# Substitutions in a nanobody modelled against a Desulfatibacillum OB-fold protein

The target was a nucleic acid binding OB-fold protein (tRNA/helicase-type) from Desulfatibacillum, possibly a single domain of it.

Target sequence: MEPEVWEKGCMESDRIRWCEDGRYVKACGRVIIIHTPPTKSGKRVMFITLEDARGLFDVTVFENVSKRCAKIVLSQTVLVVEGVVNRFGLRGVSILARNIRASRRAND

Starting nanobody, numbered sequentially along the chain: QVQLVESGGGLVQAGDSLRLACAASGITSNNYAIGWFRQAPGKEREYIARILLRNDSTYYADSVKGRYTISRDNAKNTAYLQMNSLKPEDTANYYCAAVDVGLGREGLGTFDYWGQGTQVTVSS

The predicted pose of the binder on its target:
Amino acid sequence: MEPEVWEKGCMESDRIRWCEDGRYVKACGRVIIIHTPPTKSGKRVMFITLEDARGLFDVTVFENVSKRCAKIVLSQTVLVVEGVVNRFGLRGVSILARNIRASRRAND
Amino acid sequence: QVQLVESGGGLVQAGDSLRLACAASGITSNNYAIGWFRQAPGKEREYIARILLRNDSTYYADSVKGRYTISRDNAKNTAYLQMNSLKPEDTANYYCAAVDVGLGREGLGTFDYWGQGTQVTVSS
């Protein structure tokens, strides 16, 4: 079996789950769910669940990145996310996005 | 609390079909994904399929695409994995798993809840 390669250098979701807090990672996945709940401050936060060949992973997007990438996130099937691993609670893992872009290979 | 129990595993011959069931309890909303994983001896666990309860959207790994079909009944308590054209390399323990993909979930990992597994053995 040869997996579909969306982007070079992406860490797979089942490896991201075990990364130490603060590790910089690059991940690629198909958009499954986007949540943009209201906040008391009015600042926009976006929560995205993505899927790759190994499973699901979560991305948290704070206002500064969300303002740049909202149209991409809402219009594209496959995203490339770069950011830092954030561990929270007992088992929580999310990528705090520093940059999000469309995958070039999603248009092939 | 979400609990998952797999059933339907067994010994079959290459080319046969087999249907696995995942009985789920404690799922209280449509914001869950139910997935199937498998693990052969000495190999890493492989994510093979999932269904989103909100809209029945499905995903299949390339290794099983075209041969396996995931589904669920309308009662939302059981997911199924129909496995056709089975091969010896499909031999593995099969696990169902669940995760809340909606708002308010805590401890987000790839999948948070796991069944005990059911063995599928495909002889040539």

All structures here were computed rather than measured, and every verdict on binding is a prediction drawn from the modelled interface.

## Step 1: L108→Y

L108, in the binder's CDR3, made only glancing contact with target D58, R91, G92 and V93. Replacing it with tyrosine was expected to make little difference to binding, and the starting design remained the reference. Y108 packed against R91 and G92 and formed a backbone hydrogen bond with D58. There seemed to be room for a ring here, though the closer contact brought no clear gain.

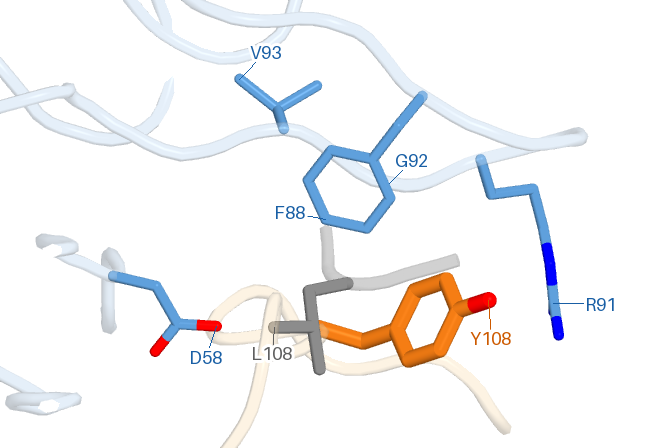
L108→Y near target D58, R91, G92 and V93, with the old side chain in gray, the new one in orange and target residues in blue. Each close-up shows one of several predicted models, with close polar atoms joined by dashes; the text follows the consensus of the predictions, so the two can differ.

## Step 2: G107→P

The neighbouring CDR3 residue, G107, just brushed target F88. Proline in its place was expected to hurt badly and was discarded. The variant had no reliable binding pose. Proline restricts the backbone and lacks an amide hydrogen, so it may have blocked a loop shape that glycine allowed.

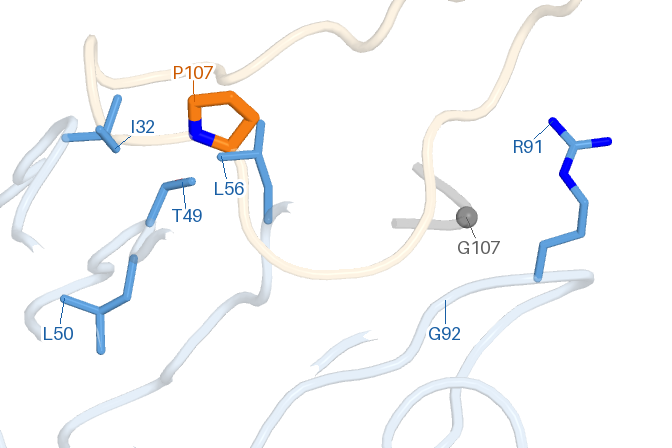
Overlay of G107→P, with target residues including T49, L56, R91 and G92.

## Step 3: L103→I

L103 of CDR3 lightly touched target H35. The change to isoleucine was predicted to be neutral, so the reference stood. I103 grazed H35 just as leucine had. Moving the branch of a hydrophobic side chain probably mattered little where contact was so slight.

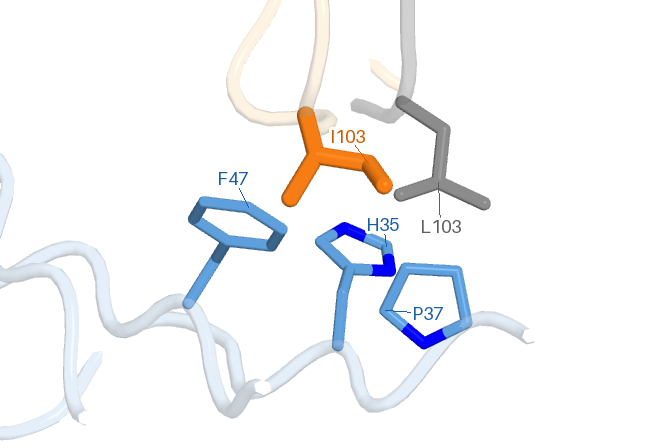
L103→I beside target H35, P37 and F47.

## Step 4: D100→Q

D100, also in CDR3, had no consistent contact with the target. Glutamine was expected neither to help nor to hurt, and it was not kept. Q100 likewise stayed off the target, although binder G102 gained a backbone hydrogen bond to target T49. The negative charge at this position appeared dispensable.

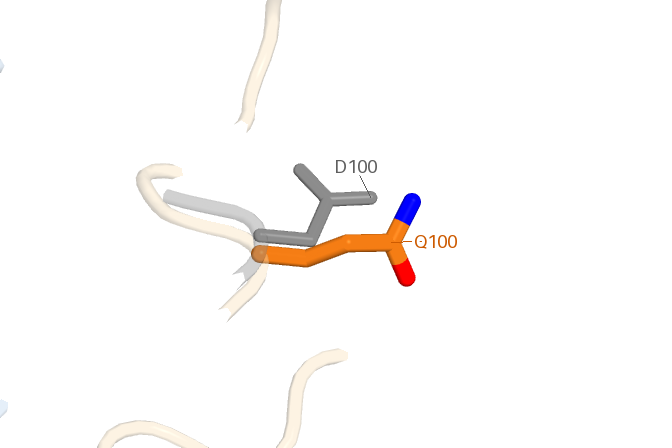
D100→Q, with no target residue near enough to be drawn.

## Step 5: V101→Y

V101 in CDR3 rested against I33, a hydrophobic residue on a target strand. Tyrosine here was expected to hurt binding severely, leaving the reference unchanged. No convincing complex emerged. A long, rigid ring with a polar tip may have been a poor fit for the space beside I33.

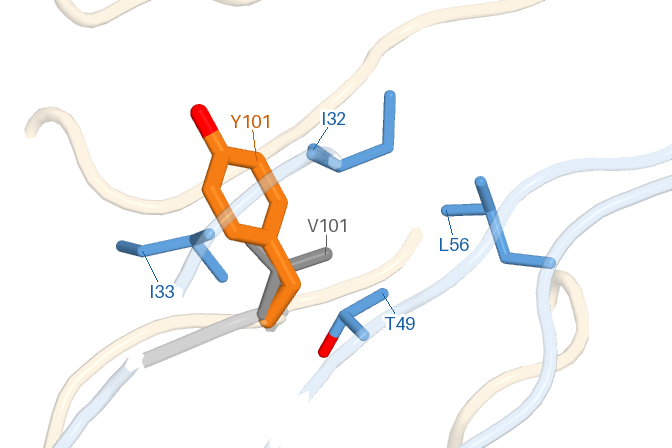
V101→Y among target I32, I33, T49 and L56.

## Step 6: V101→L

The same valine, with its contact to target I33, was next changed to leucine. This substitution was expected to help greatly, and the variant became the reference.

L101 kept the packing on I33, extended it to target T49 and made a backbone hydrogen bond with target H35. Leucine is one carbon longer than valine and branches farther from the backbone. It probably reached more of the strand surface while remaining small and flexible enough to fit where tyrosine had not.

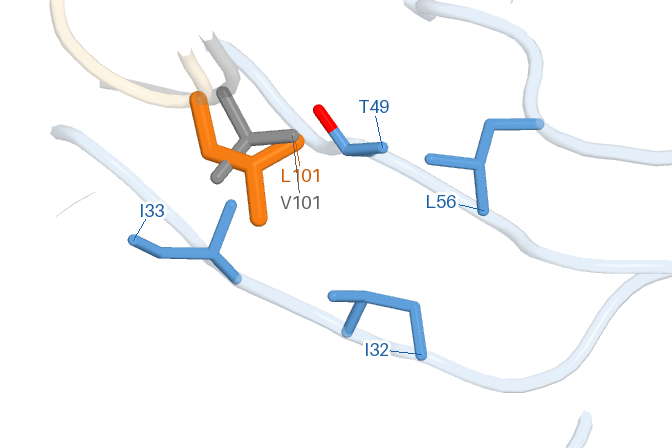
V101→L among target I32, I33, T49 and L56.

## Step 7: Y59→L

In CDR2, Y59 lay against target E51. With leucine there, a large loss of binding was predicted, and the substitution was dropped. The variant could not be placed on the target with confidence. The broad ring of tyrosine may have covered the glutamate side chain in a way that a smaller, wholly nonpolar group could not.

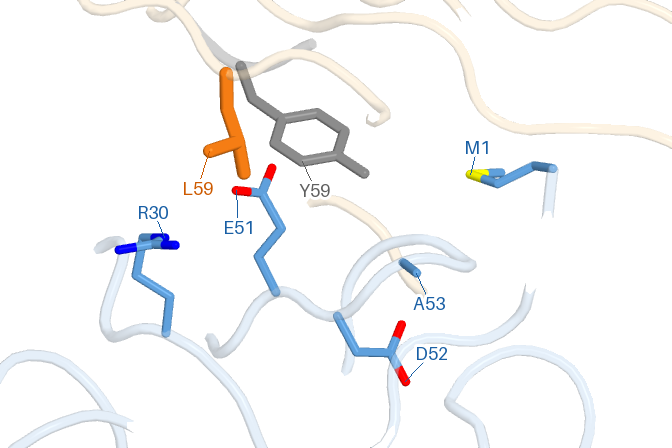
Overlay of Y59→L near target R30, E51, D52 and A53.

## Step 8: L103→R

In the reference, which now carried L101, the binder's L103 packed against target H35, P37 and F47. Arginine at this position was expected to hurt considerably and was not adopted.

R103 held no lasting contact with the target. Binder L101 also lost its backbone hydrogen bond to H35, and binder R105 lost a salt bridge to target D58. New packing of R105 on target F47, and of binder Y59 on target R30, did not compensate. A charged group was probably ill suited to this largely nonpolar patch, and its withdrawal may have unsettled the rest of the loop.

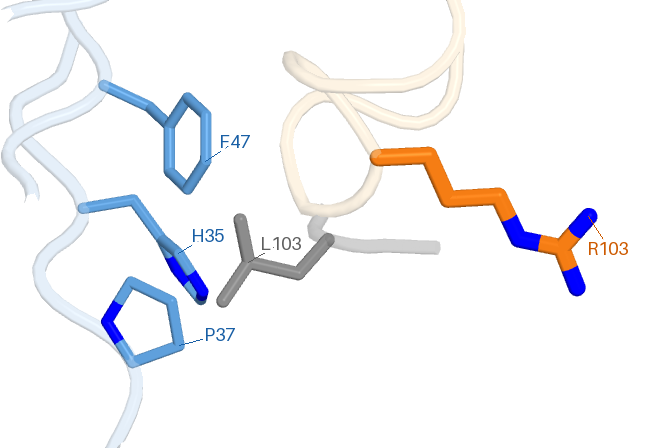
L103→R beside target H35, P37 and F47.

## Step 9: Y59→H

Y59, the CDR2 residue packed on target E51, was this time replaced by histidine. The substitution was expected to hurt heavily, so tyrosine stayed. As with leucine, no dependable pose was found. Neither an aliphatic group nor a smaller polar ring could stand in, which suggested that the size and shape of tyrosine mattered.

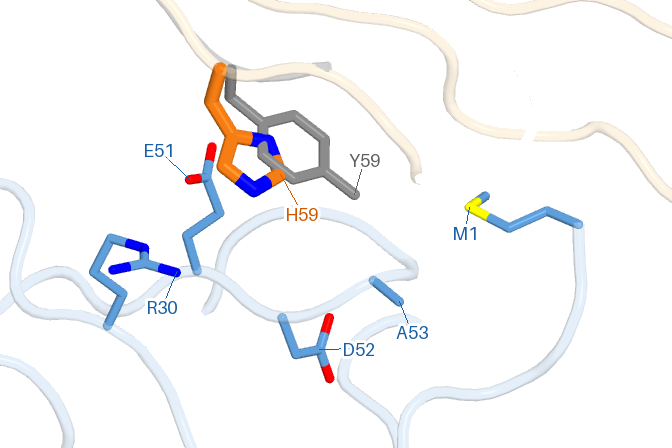
Overlay of Y59→H near target R30, E51, D52 and A53.

## Step 10: R50→L

R50 of CDR2 formed a salt bridge with target E51. Exchanging it for leucine was expected to do major harm to binding, and the reference was retained. The modelled complex became too uncertain to read contacts from. The likely cause was that E51, closely surrounded by binder Y47 and Y59, was left without its positive partner.

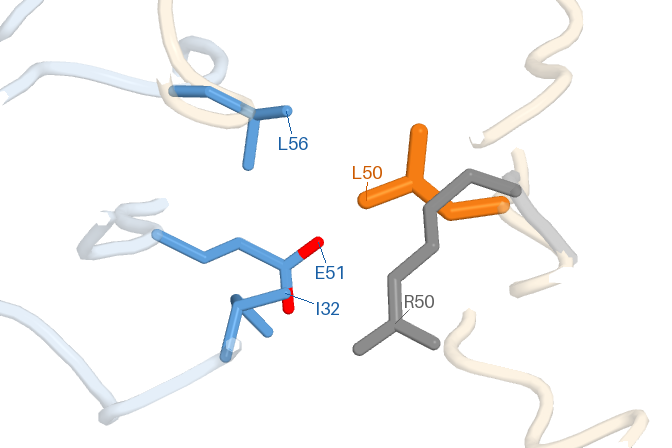
Overlay of R50→L with target I32, E51 and L56.

## Step 11: G109→V

G109 in CDR3 was hydrogen bonded, backbone to backbone, with target F57 on a strand. Predicted binding fell sharply with valine, which was set aside. The variant settled into no trustworthy pose. Such a bond brings the main chains close together, and there may have been no space for a branched side chain.

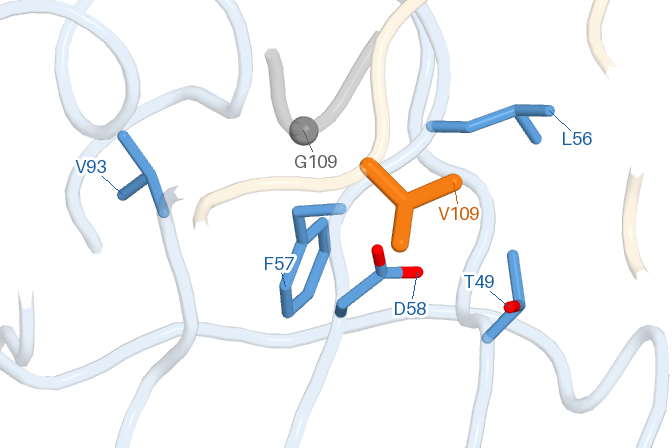
Overlay of G109→V with target T49, L56, F57, D58 and V93.

## Step 12: L108→F

In the current reference, L108 of CDR3 only skimmed target R17 and V93. Phenylalanine was expected to leave binding about where it was and was not carried forward. F108 packed on target D58. Together with the tyrosine in step 1, this suggested that the position accepted aromatic rings without profiting from them.

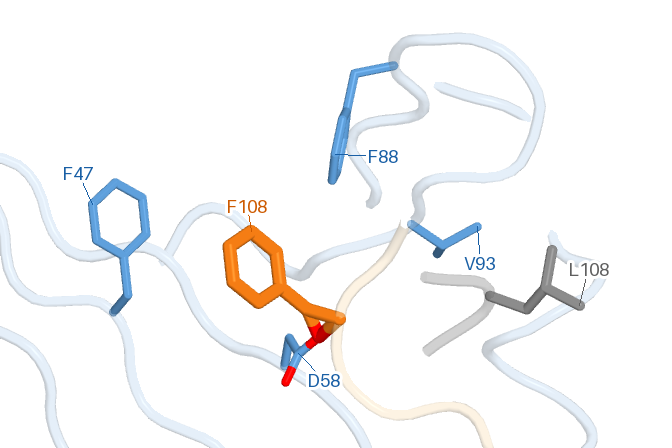
Overlay of L108→F with target F47, D58, F88 and V93.

## Step 13: L103→M

L103, the CDR3 residue lying on target H35, P37 and F47, was changed to methionine. This was expected to help, by a clear though smaller margin than step 6. The variant, carrying both L101 and M103, became the reference.

M103 packed on H35 and P37, while binder E106 took up the contact with F47. Binder G107 gained backbone hydrogen bonds to target R17 and D58, and the salt bridge from binder R105 to D58 was lost. Methionine is nonpolar like leucine and isoleucine, but unbranched and more flexible. It may have preserved the hydrophobic contact that arginine gave up while letting the rest of CDR3 sit better.

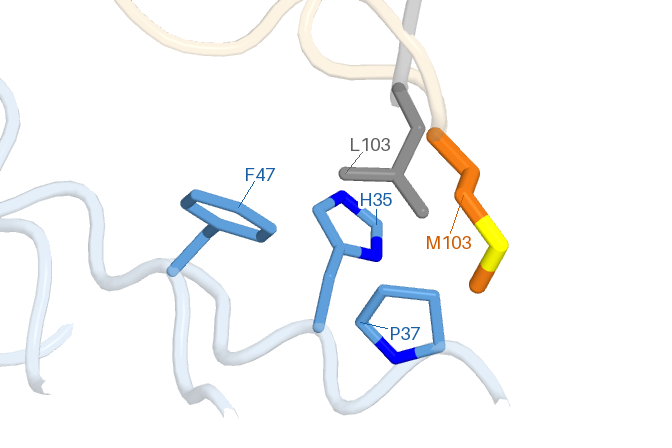
L103→M beside target H35, P37 and F47.

## Step 14: R54→H

The binder's R54, in CDR2, made marginal contact with target I32. Histidine there was expected to hurt a great deal and was rejected. The nanobody adopted a different pose, in which H54 packed against target F62 and L96. The faint original contact did not explain so large an effect.

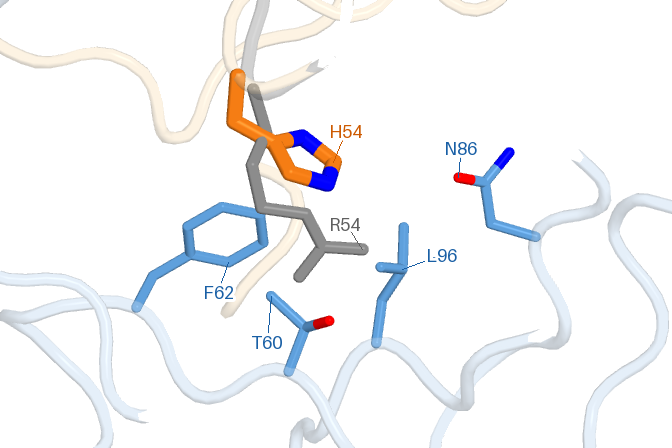
Overlay of binder R54→H with target T60, F62, N86 and L96.

## Step 15: F111→I

F111 of CDR3 packed against L56 on a target strand. A steep drop in binding was predicted for isoleucine, so phenylalanine was kept. The variant lacked a well-defined pose. Hydrophobicity alone seemed insufficient: the larger, flat ring may have been needed to cover L56 or to support the loop.

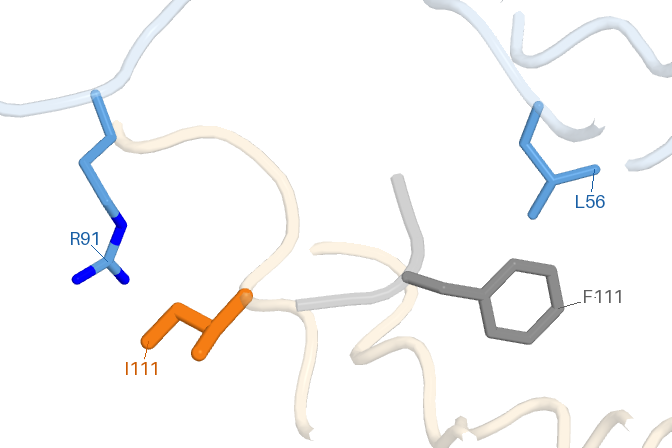
Overlay of F111→I with target L56 and R91.

## Step 16: G109→E

In this reference, the backbone of CDR3 residue G109 was hydrogen bonded to target D58. Glutamate was expected to hurt markedly, and the reference did not change. Again no credible pose was obtained. Repulsion from D58 could have contributed, but uncharged valine had fared badly too, so the simpler inference was a need for glycine's small size or backbone freedom.

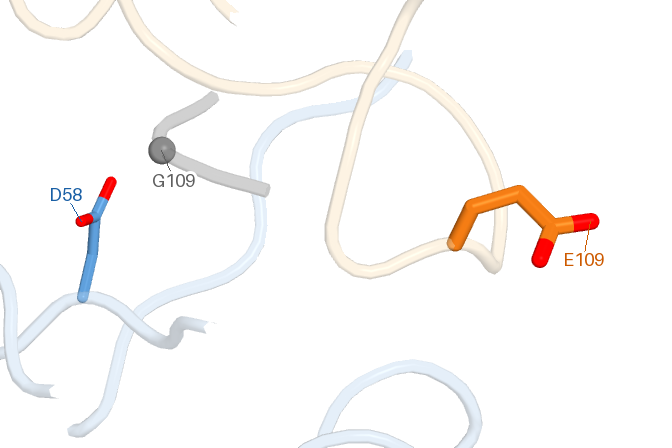
Overlay of G109→E next to target D58.

## The final design and what the target wants

The best design was the reference from step 13, carrying V101→L and L103→M. It was predicted to bind far better than the starting nanobody, with moderate confidence in the modelled interface.

Final sequence: QVQLVESGGGLVQAGDSLRLACAASGITSNNYAIGWFRQAPGKEREYIARILLRNDSTYYADSVKGRYTISRDNAKNTAYLQMNSLKPEDTANYYCAAVDLGMGREGLGTFDYWGQGTQVTVSS

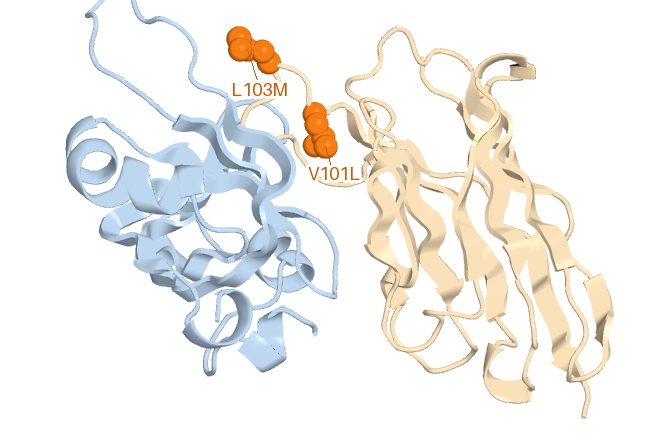
The whole final complex, with the target in pale blue, the binder in pale orange and the side chains that differ from the start as orange spheres.

The predictions favored medium-sized, flexible, nonpolar side chains facing the target surface around I33, H35 and P37. Leucine was best at binder position 101 and methionine at 103, while tyrosine at 101 and arginine at 103 were choices to avoid.

Around target E51, they favored keeping the positive charge of binder R50 and the full ring of Y59. Framework Y47 also packed on E51 and hydrogen bonded to it, and framework E44 formed a salt bridge with target R54, though neither binder residue was varied.

Later in CDR3, the predictions favored glycine at 107 and 109, whose backbones bonded to target D58, with G107 also reaching target R17 and V93. Proline at 107 and valine or glutamate at 109 were strongly disfavored. Phenylalanine at 111 was preferred to isoleucine against target L56, and the binder's R54 was best left alone, for reasons the contacts did not reveal. Positions 100 and 108 tolerated the substitutions tried, with no predicted benefit.